Researcher: The starting design is an 88-residue minibinder against a carrier domain-containing protein from Burkholderiales.

Target sequence: MSQERFKKVCEAFQSAFGTDPGAIRENSEPGDIPGWDSLGHVRLVAELEQVFGTSFEVDEVMEMEDISAILRLLAAKGY

Starting binder: SIEEEHKKAAEYAVEILVRYIIKTARKKGWSVDIEVEERRNEETGGPEFVINVKIYDENGNLVKTQEYKAYFDKDGNLIVEEGETTPN

How does the binder sit?

Modeller: All structures and binding effects discussed here are computed, and none is measured. The binder's first helix makes most of the contacts. Its Y12 hydrogen-bonds to target E49 and the F56 backbone, while its I16 rests on a hydrophobic patch of target V42, V58 and V61. Binder L17, Y20 and I21 gather around target S38. Binder R19 and K23 form salt bridges with target D59 and E65, respectively. From the binder's fourth strand, V80 touches target L39 and makes a backbone hydrogen bond to R43.

Researcher: In the binder, E15 touches target V58, K23 engages target M62 and E65, and E82 lies near the similarly charged target D37. How does E15→D/K23→S/E82→S change binding?

Modeller: It erodes predicted binding. D15 still meets target V58, but S23 only grazes M62 and S82 only grazes L39. Binder I16 and Y20 also lose target V58 and P30, respectively. Losing the lysine's salt bridge and its hydrogen bond to the M62 backbone may outweigh any relief of charge repulsion, though no swap is isolated.

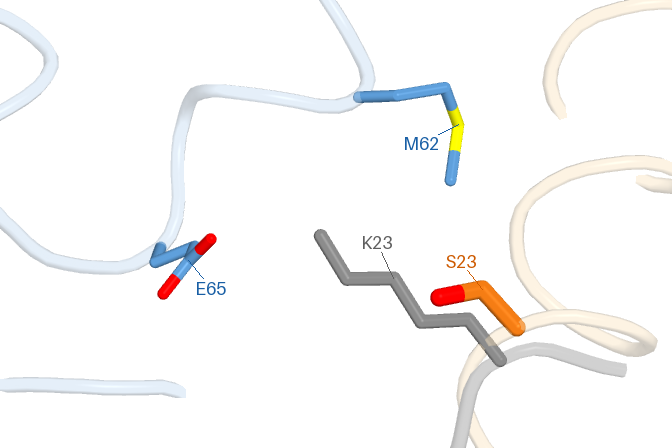
Binder K23→S is shown near target M62 and E65, with the old side chain gray, the new one orange and target residues blue. Each close-up shows one of several predicted models, with close polar atoms joined by dashes; some don't hold up in repeat predictions, and the text doesn't count them.

Researcher: Binder Y12 bonds to target E49 and F56 and leans on V58. Is Y12→R expected to keep, gain or lose binding?

Modeller: Likely to keep it. Arginine retains the backbone bond and forms a salt bridge with target E49, perhaps offsetting the lost V58 contact. Binder I21 also slips off target S38. The parent sequence, meaning the best so far, stays unchanged.

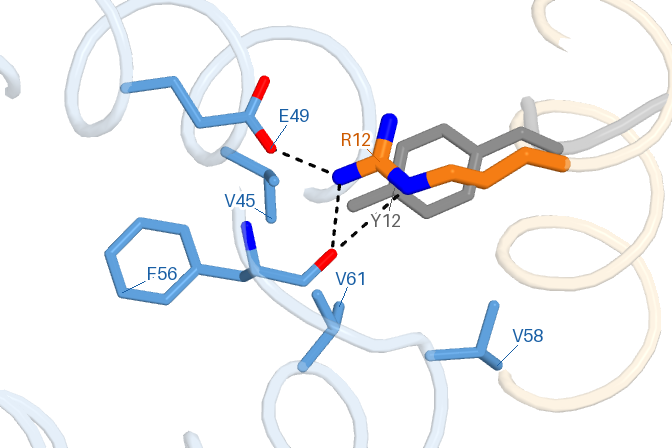
Binder Y12→R is shown with target E49, F56 and V58.

Researcher: Binder A13 just brushes target V42. Does A13→G weaken or strengthen binding?

Modeller: It weakens it in the prediction. Glycine brushes V42 too, so the contacts offer no explanation. Its flexibility may make the binding helix less stable.

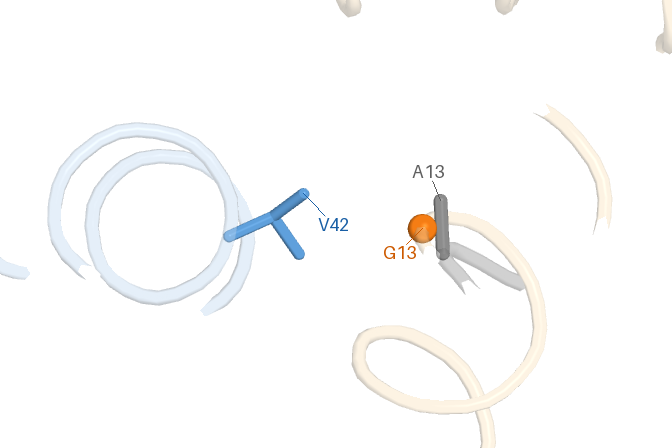
Binder A13→G is shown beside target V42.

Researcher: Y12→W/K23→R/E81→W changes the binder's partners for target E49 and E65, plus a strand residue that skims target L39 and R43. Is it a stronger or weaker binder than the parent sequence?

Modeller: Weaker, as modelled. W12 meets target V45 and keeps the F56 bond, R23 holds on to target M62, and W81 finds no lasting partner. The links to E49 and E65 both disappear, a plausible shared cause.

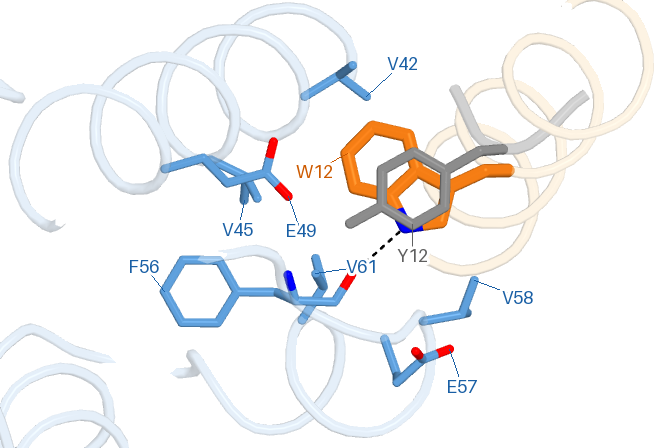
Binder Y12→W is shown with target V45, E49, F56 and V58.

Researcher: Binder L78, on the fourth strand, has no consistent contact with the target. What does L78→Q do to binding?

Modeller: It leaves predicted binding about as it is. Glutamine does not engage the target either, which probably explains the tolerance. The swap is not carried forward from this design.

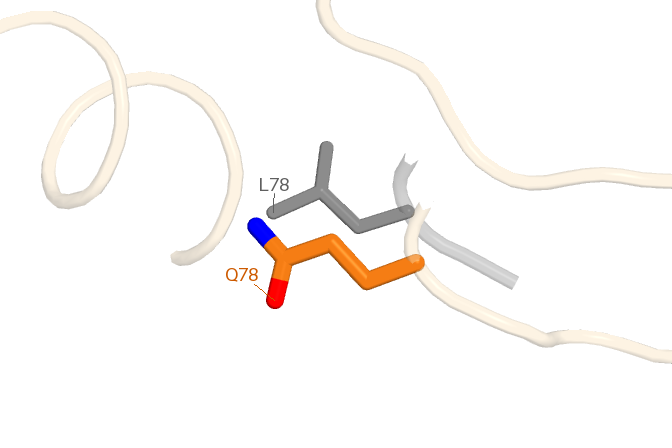
Binder L78→Q is shown with no target residue near enough to draw.

Researcher: Binder L17 rests against target S38. Should L17→Y keep, gain or lose binding?

Modeller: It is likely to lose a great deal. The binder can no longer be placed reliably, so its new contacts are unknown. An aromatic ring may be too bulky for the space leucine occupies.

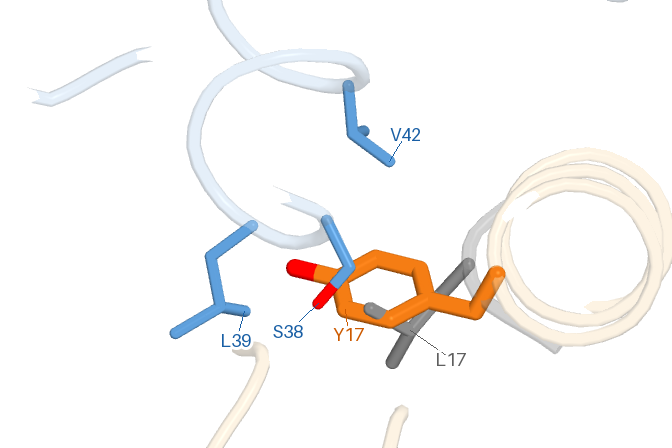
Binder L17→Y is shown with target S38, L39 and V42.

Researcher: L17→Y/Y20→Q repeats that swap and replaces a binder ring touching target P30, S38, H41 and M62. Does the pair weaken or strengthen binding?

Modeller: It sharply weakens predicted binding, again leaving no dependable placement. Y17 is disruptive enough alone, so this says little about Q20 except that it offers no rescue.

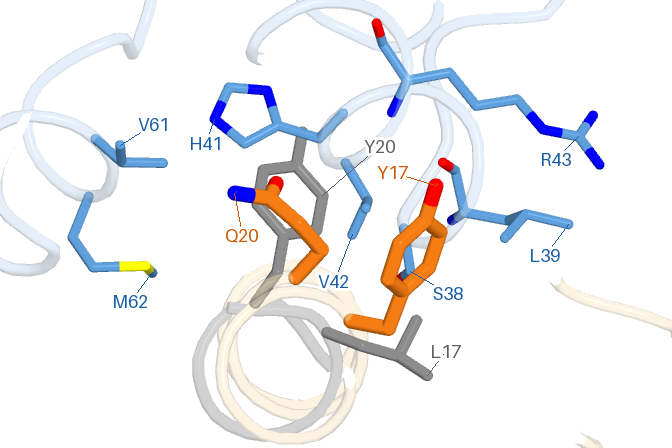
Binder L17→Y/Y20→Q is laid onto the parent sequence's pose, near target S38, L39, H41 and M62.

Researcher: Binder E15 and R19 both touch target V58, R19 also pairs with target D59, and Y20 reaches from target P30 to M62. Is E15→S/R19→M/Y20→F stronger or weaker than the parent sequence?

Modeller: Weaker, by prediction. Binder S15 and I16 lose target V58. M19 retains target V58 and M62 but cannot form the salt bridge, while F20 trades target M62 for D37. The lost charge pair and thinner packing may both contribute.

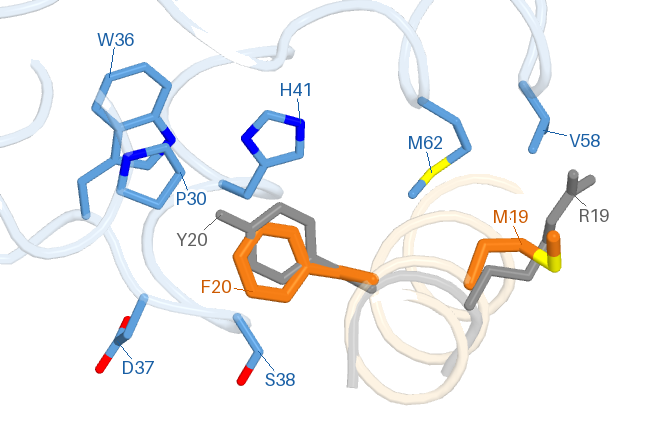
Binder R19→M/Y20→F is shown with target P30, D37, H41, V58 and M62.

Researcher: Binder I21 lies against target S38. Briefly, how does I21→T change binding?

Modeller: It greatly boosts predicted binding. Threonine hydrogen-bonds to S38, although binder Y20 loses target P30. Threonine is branched like isoleucine but carries a hydroxyl, which probably suits the polar serine better than hydrocarbon alone. This design becomes the parent sequence.

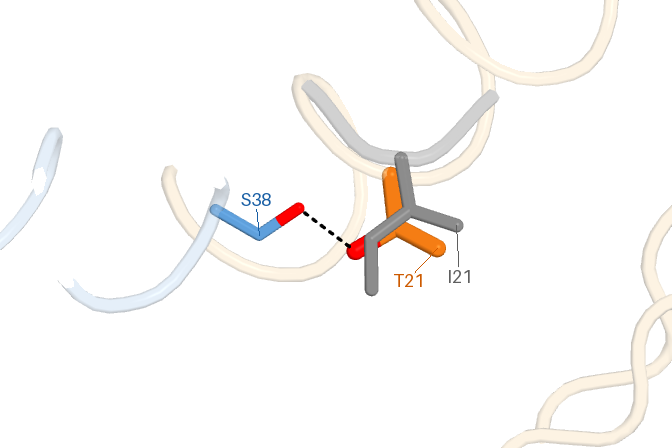
Binder I21→T is shown beside target S38.

Researcher: Binder E15 contacts target V58. Is E15→L expected to keep, gain or lose binding?

Modeller: Likely to lose it heavily. Leucine still touches V58, so the contacts do not account for the drop. Glutamate's charge or compatibility with water may matter here, even beside a hydrophobic partner.

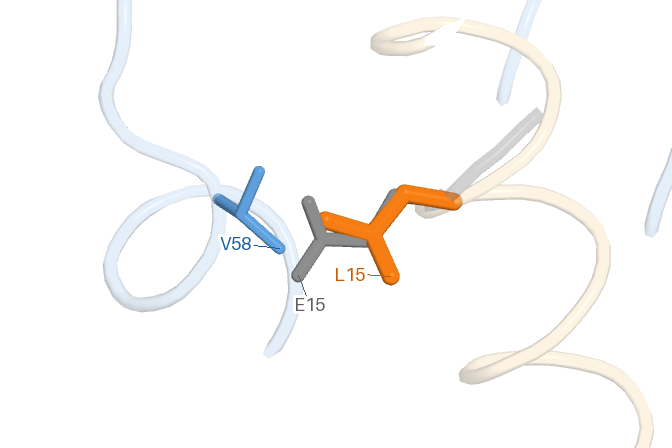
Binder E15→L is shown beside target V58.

Researcher: Binder A13 grazes target V42, and binder L17 now touches both S38 and V42. Does A13→W/L17→Q weaken or strengthen binding?

Modeller: It weakens modelled binding severely, and no trustworthy arrangement of the complex emerges. Tryptophan may crowd a small space while glutamine removes hydrophobic packing, but their effects cannot be separated.

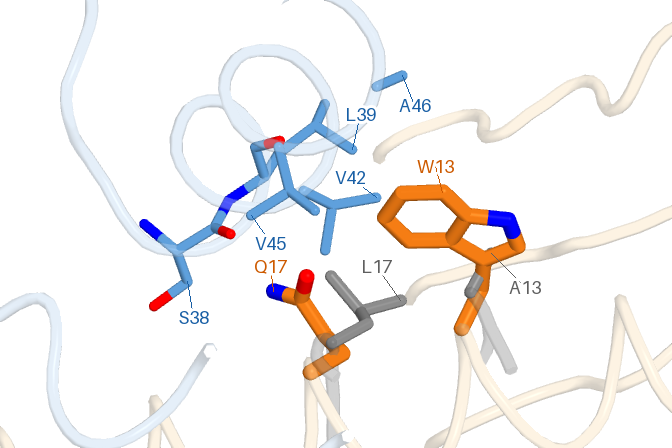
Binder A13→W/L17→Q is shown with target S38, L39, V42 and V45.

Researcher: E15→M/R19→V/Y68→F alters the binder's contacts with target V58, D59 and M62, along with a third-strand tyrosine that brushes target L39. Is it stronger or weaker than the parent sequence?

Modeller: Much weaker in the prediction, with the binder's position uncertain. Valine cannot pair with D59 and is a poor helix former, while methionine echoes the earlier hydrophobic swap at binder position 15. Either could contribute, and the effect of F68 is unresolved.

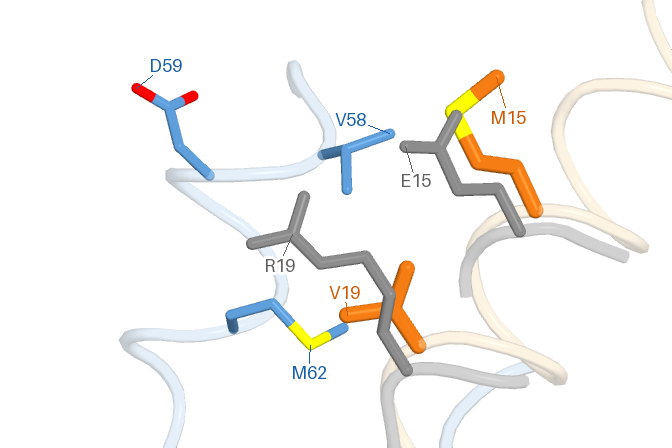
Binder E15→M/R19→V is shown with target V58, D59 and M62.

Researcher: Binder Y12 engages target E49, F56 and V58, and binder I16 covers target V42 and V61. How does Y12→K/I16→S affect binding?

Modeller: It erodes computed binding. K12 hydrogen-bonds to target S55 and the F56 backbone but gives up E49 and V58. S16 only skims the hydrophobic patch. Serine is probably too small and polar there, though the lysine may share the blame.

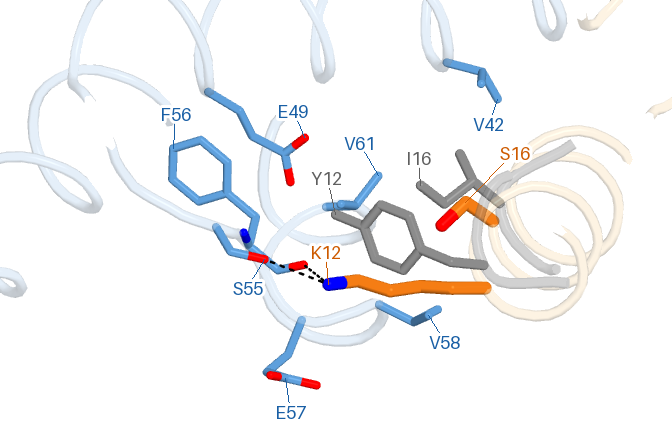
Binder Y12→K/I16→S is shown with target V42, E49, S55, F56 and V61.

Researcher: Y12→S/L17→Q/K23→I spans the binder helix, from its contact with target E49, past S38 and V42, to M62 and E65. Should it keep, gain or lose binding?

Modeller: A large loss is expected, and the complex has no convincing geometry. Serine is probably too short to reach E49, glutamine is more polar than leucine, and isoleucine cannot form a salt bridge, so several anchors may fail together.

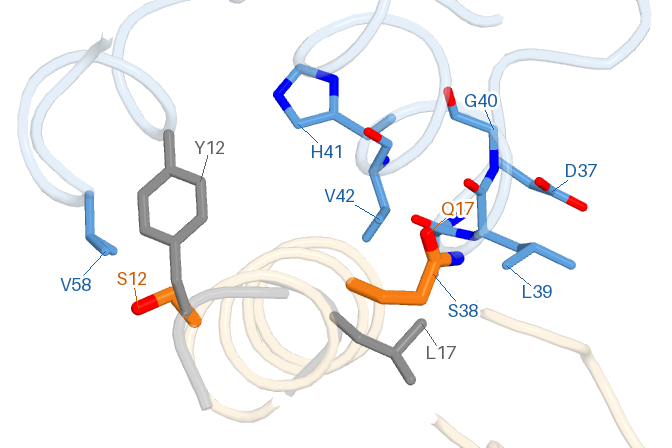
Binder Y12→S/L17→Q is shown near target S38, V42 and V58, with the variant laid onto the parent sequence's pose.

Researcher: Binder Y20 now touches target D37, S38, H41 and M62, while binder E82 rests on target L39 near D37. Does Y20→H/E82→Q weaken or strengthen binding?

Modeller: Neither; predicted binding is about steady. H20 stays against target S38 and H41 and gains a hydrogen bond to S38, but loses D37 and M62. Q82 keeps target L39 without the like-charge pairing. Gains and losses may cancel, and the parent sequence stands.

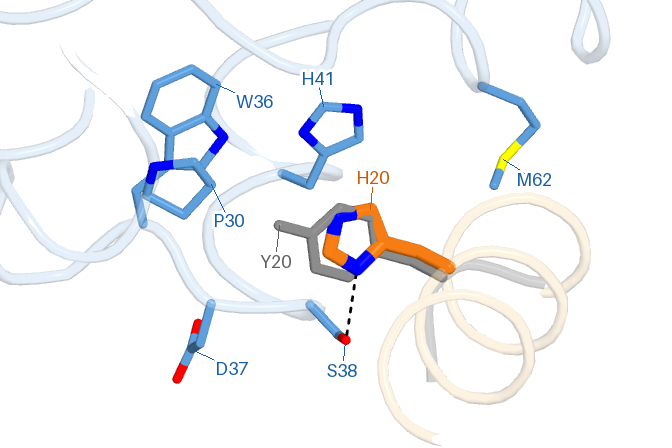
Binder Y20→H is shown with target D37, S38, H41 and M62.

Researcher: Y20→F/T24→Q changes that same ring and a binder threonine one turn along, which scarcely reaches target S38. Is it stronger or weaker than the parent sequence?

Modeller: Stronger, as predicted, and both swaps carry forward. F20 keeps target D37, S38 and H41 while exchanging M62 for P30, and the longer Q24 also reaches P30. Better coverage of this loop proline may explain the gain, though neither swap can take sole credit.

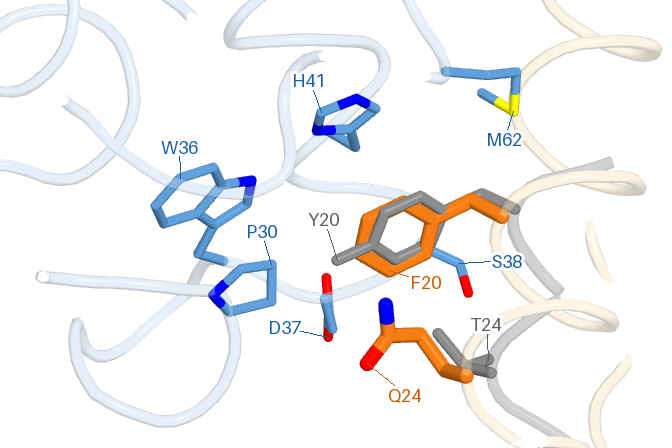
Binder Y20→F/T24→Q is shown with target P30, D37, S38 and H41.

Researcher: Binder R19 lies across target V58 and M62 and pairs with D59, while binder Y68 lightly touches target S38 and L39. What does R19→A/Y68→I do to binding?

Modeller: It erodes predicted binding badly. A19 retains only target M62, and I68 brushes target L39. Losing arginine's charge and reach is the likeliest cause, consistent with the other designs that replace it, but I68 may contribute.

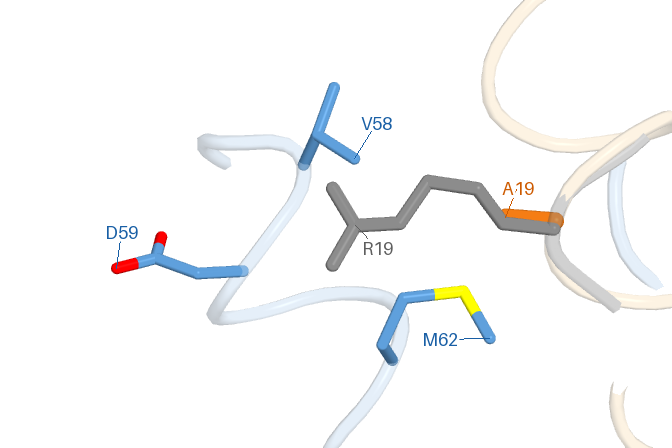
Binder R19→A is shown with target V58, D59 and M62.

Researcher: Binder F20 sits against target P30, D37, S38 and H41, whereas binder L78 and P87 make no persistent target contact. Is F20→H/L78→Q/P87→Y expected to keep, gain or lose binding?

Modeller: Likely to gain, and all three swaps are kept. H20 retains target P30, S38 and H41 and hydrogen-bonds to S38. Binder I16 regains target V58, binder L17 reaches target L39, and binder T21 adds a backbone hydrogen bond to S38. Q78 and Y87 still have no steady partners. That points to histidine's polar ring, although indirect effects from the strand swaps remain possible.

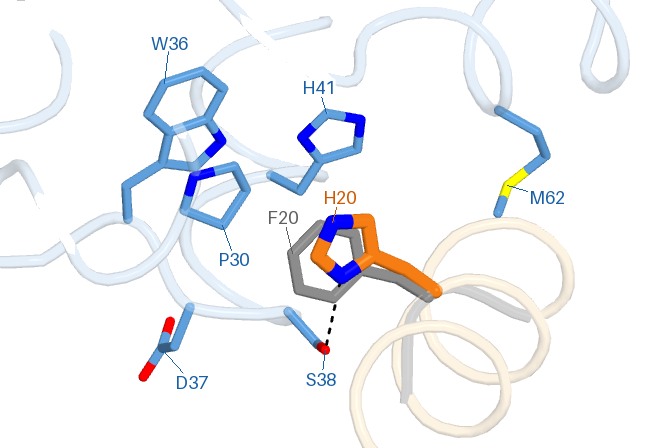
Binder F20→H is shown with target P30, D37, S38 and H41.

Researcher: Which design is best overall?

Modeller: That last one, whose predicted binding is far better than the start's and whose interface is modelled with confidence. It carries Y20→H/I21→T/T24→Q/L78→Q/P87→Y.

Final binder: SIEEEHKKAAEYAVEILVRHTIKQARKKGWSVDIEVEERRNEETGGPEFVINVKIYDENGNLVKTQEYKAYFDKDGNQIVEEGETTYN

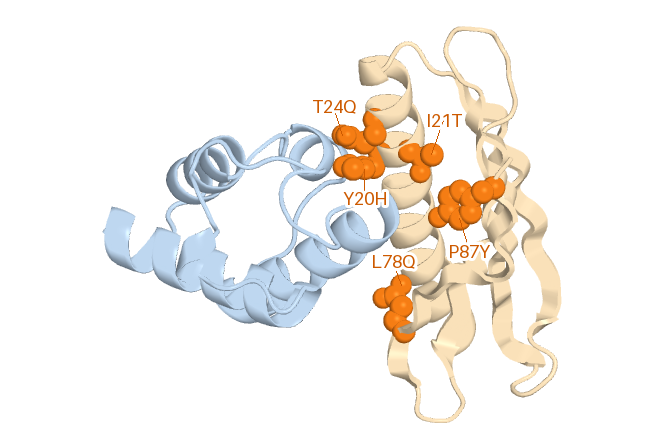
The final complex shows the target in pale blue and the binder in pale orange, with side chains that differ from the start as orange spheres.

Researcher: What does this target want from a binder?

Modeller: The predictions favor a helix that combines hydrophobic packing with well-placed polar partners. The clearest lesson is to offer target S38 a hydrogen bond from a small side chain, threonine at binder position 21. Histidine at 20 adds another, and glutamine at 24 reaches target P30, though their support comes from combined swaps.

Along the rest of the binder helix, they favor tyrosine or arginine at 12 to engage target E49 and the F56 backbone, a hydrophobic side chain at 16 for the target's valines, and leucine at 17. Long, positive side chains, R19 and K23, suit target D59 and E65 while covering M62, and binder K27 also pairs with E65 in the final design. From the strands, binder Y68, V80 and E82 cover target L39.

The predictions argue directly against glycine at binder position 13, leucine at 15 and tyrosine at 17, so alanine, glutamate and leucine, respectively, are best retained. Less directly, they warn against shrinking position 16 to a polar residue or giving up the salt bridges at 19 and 23.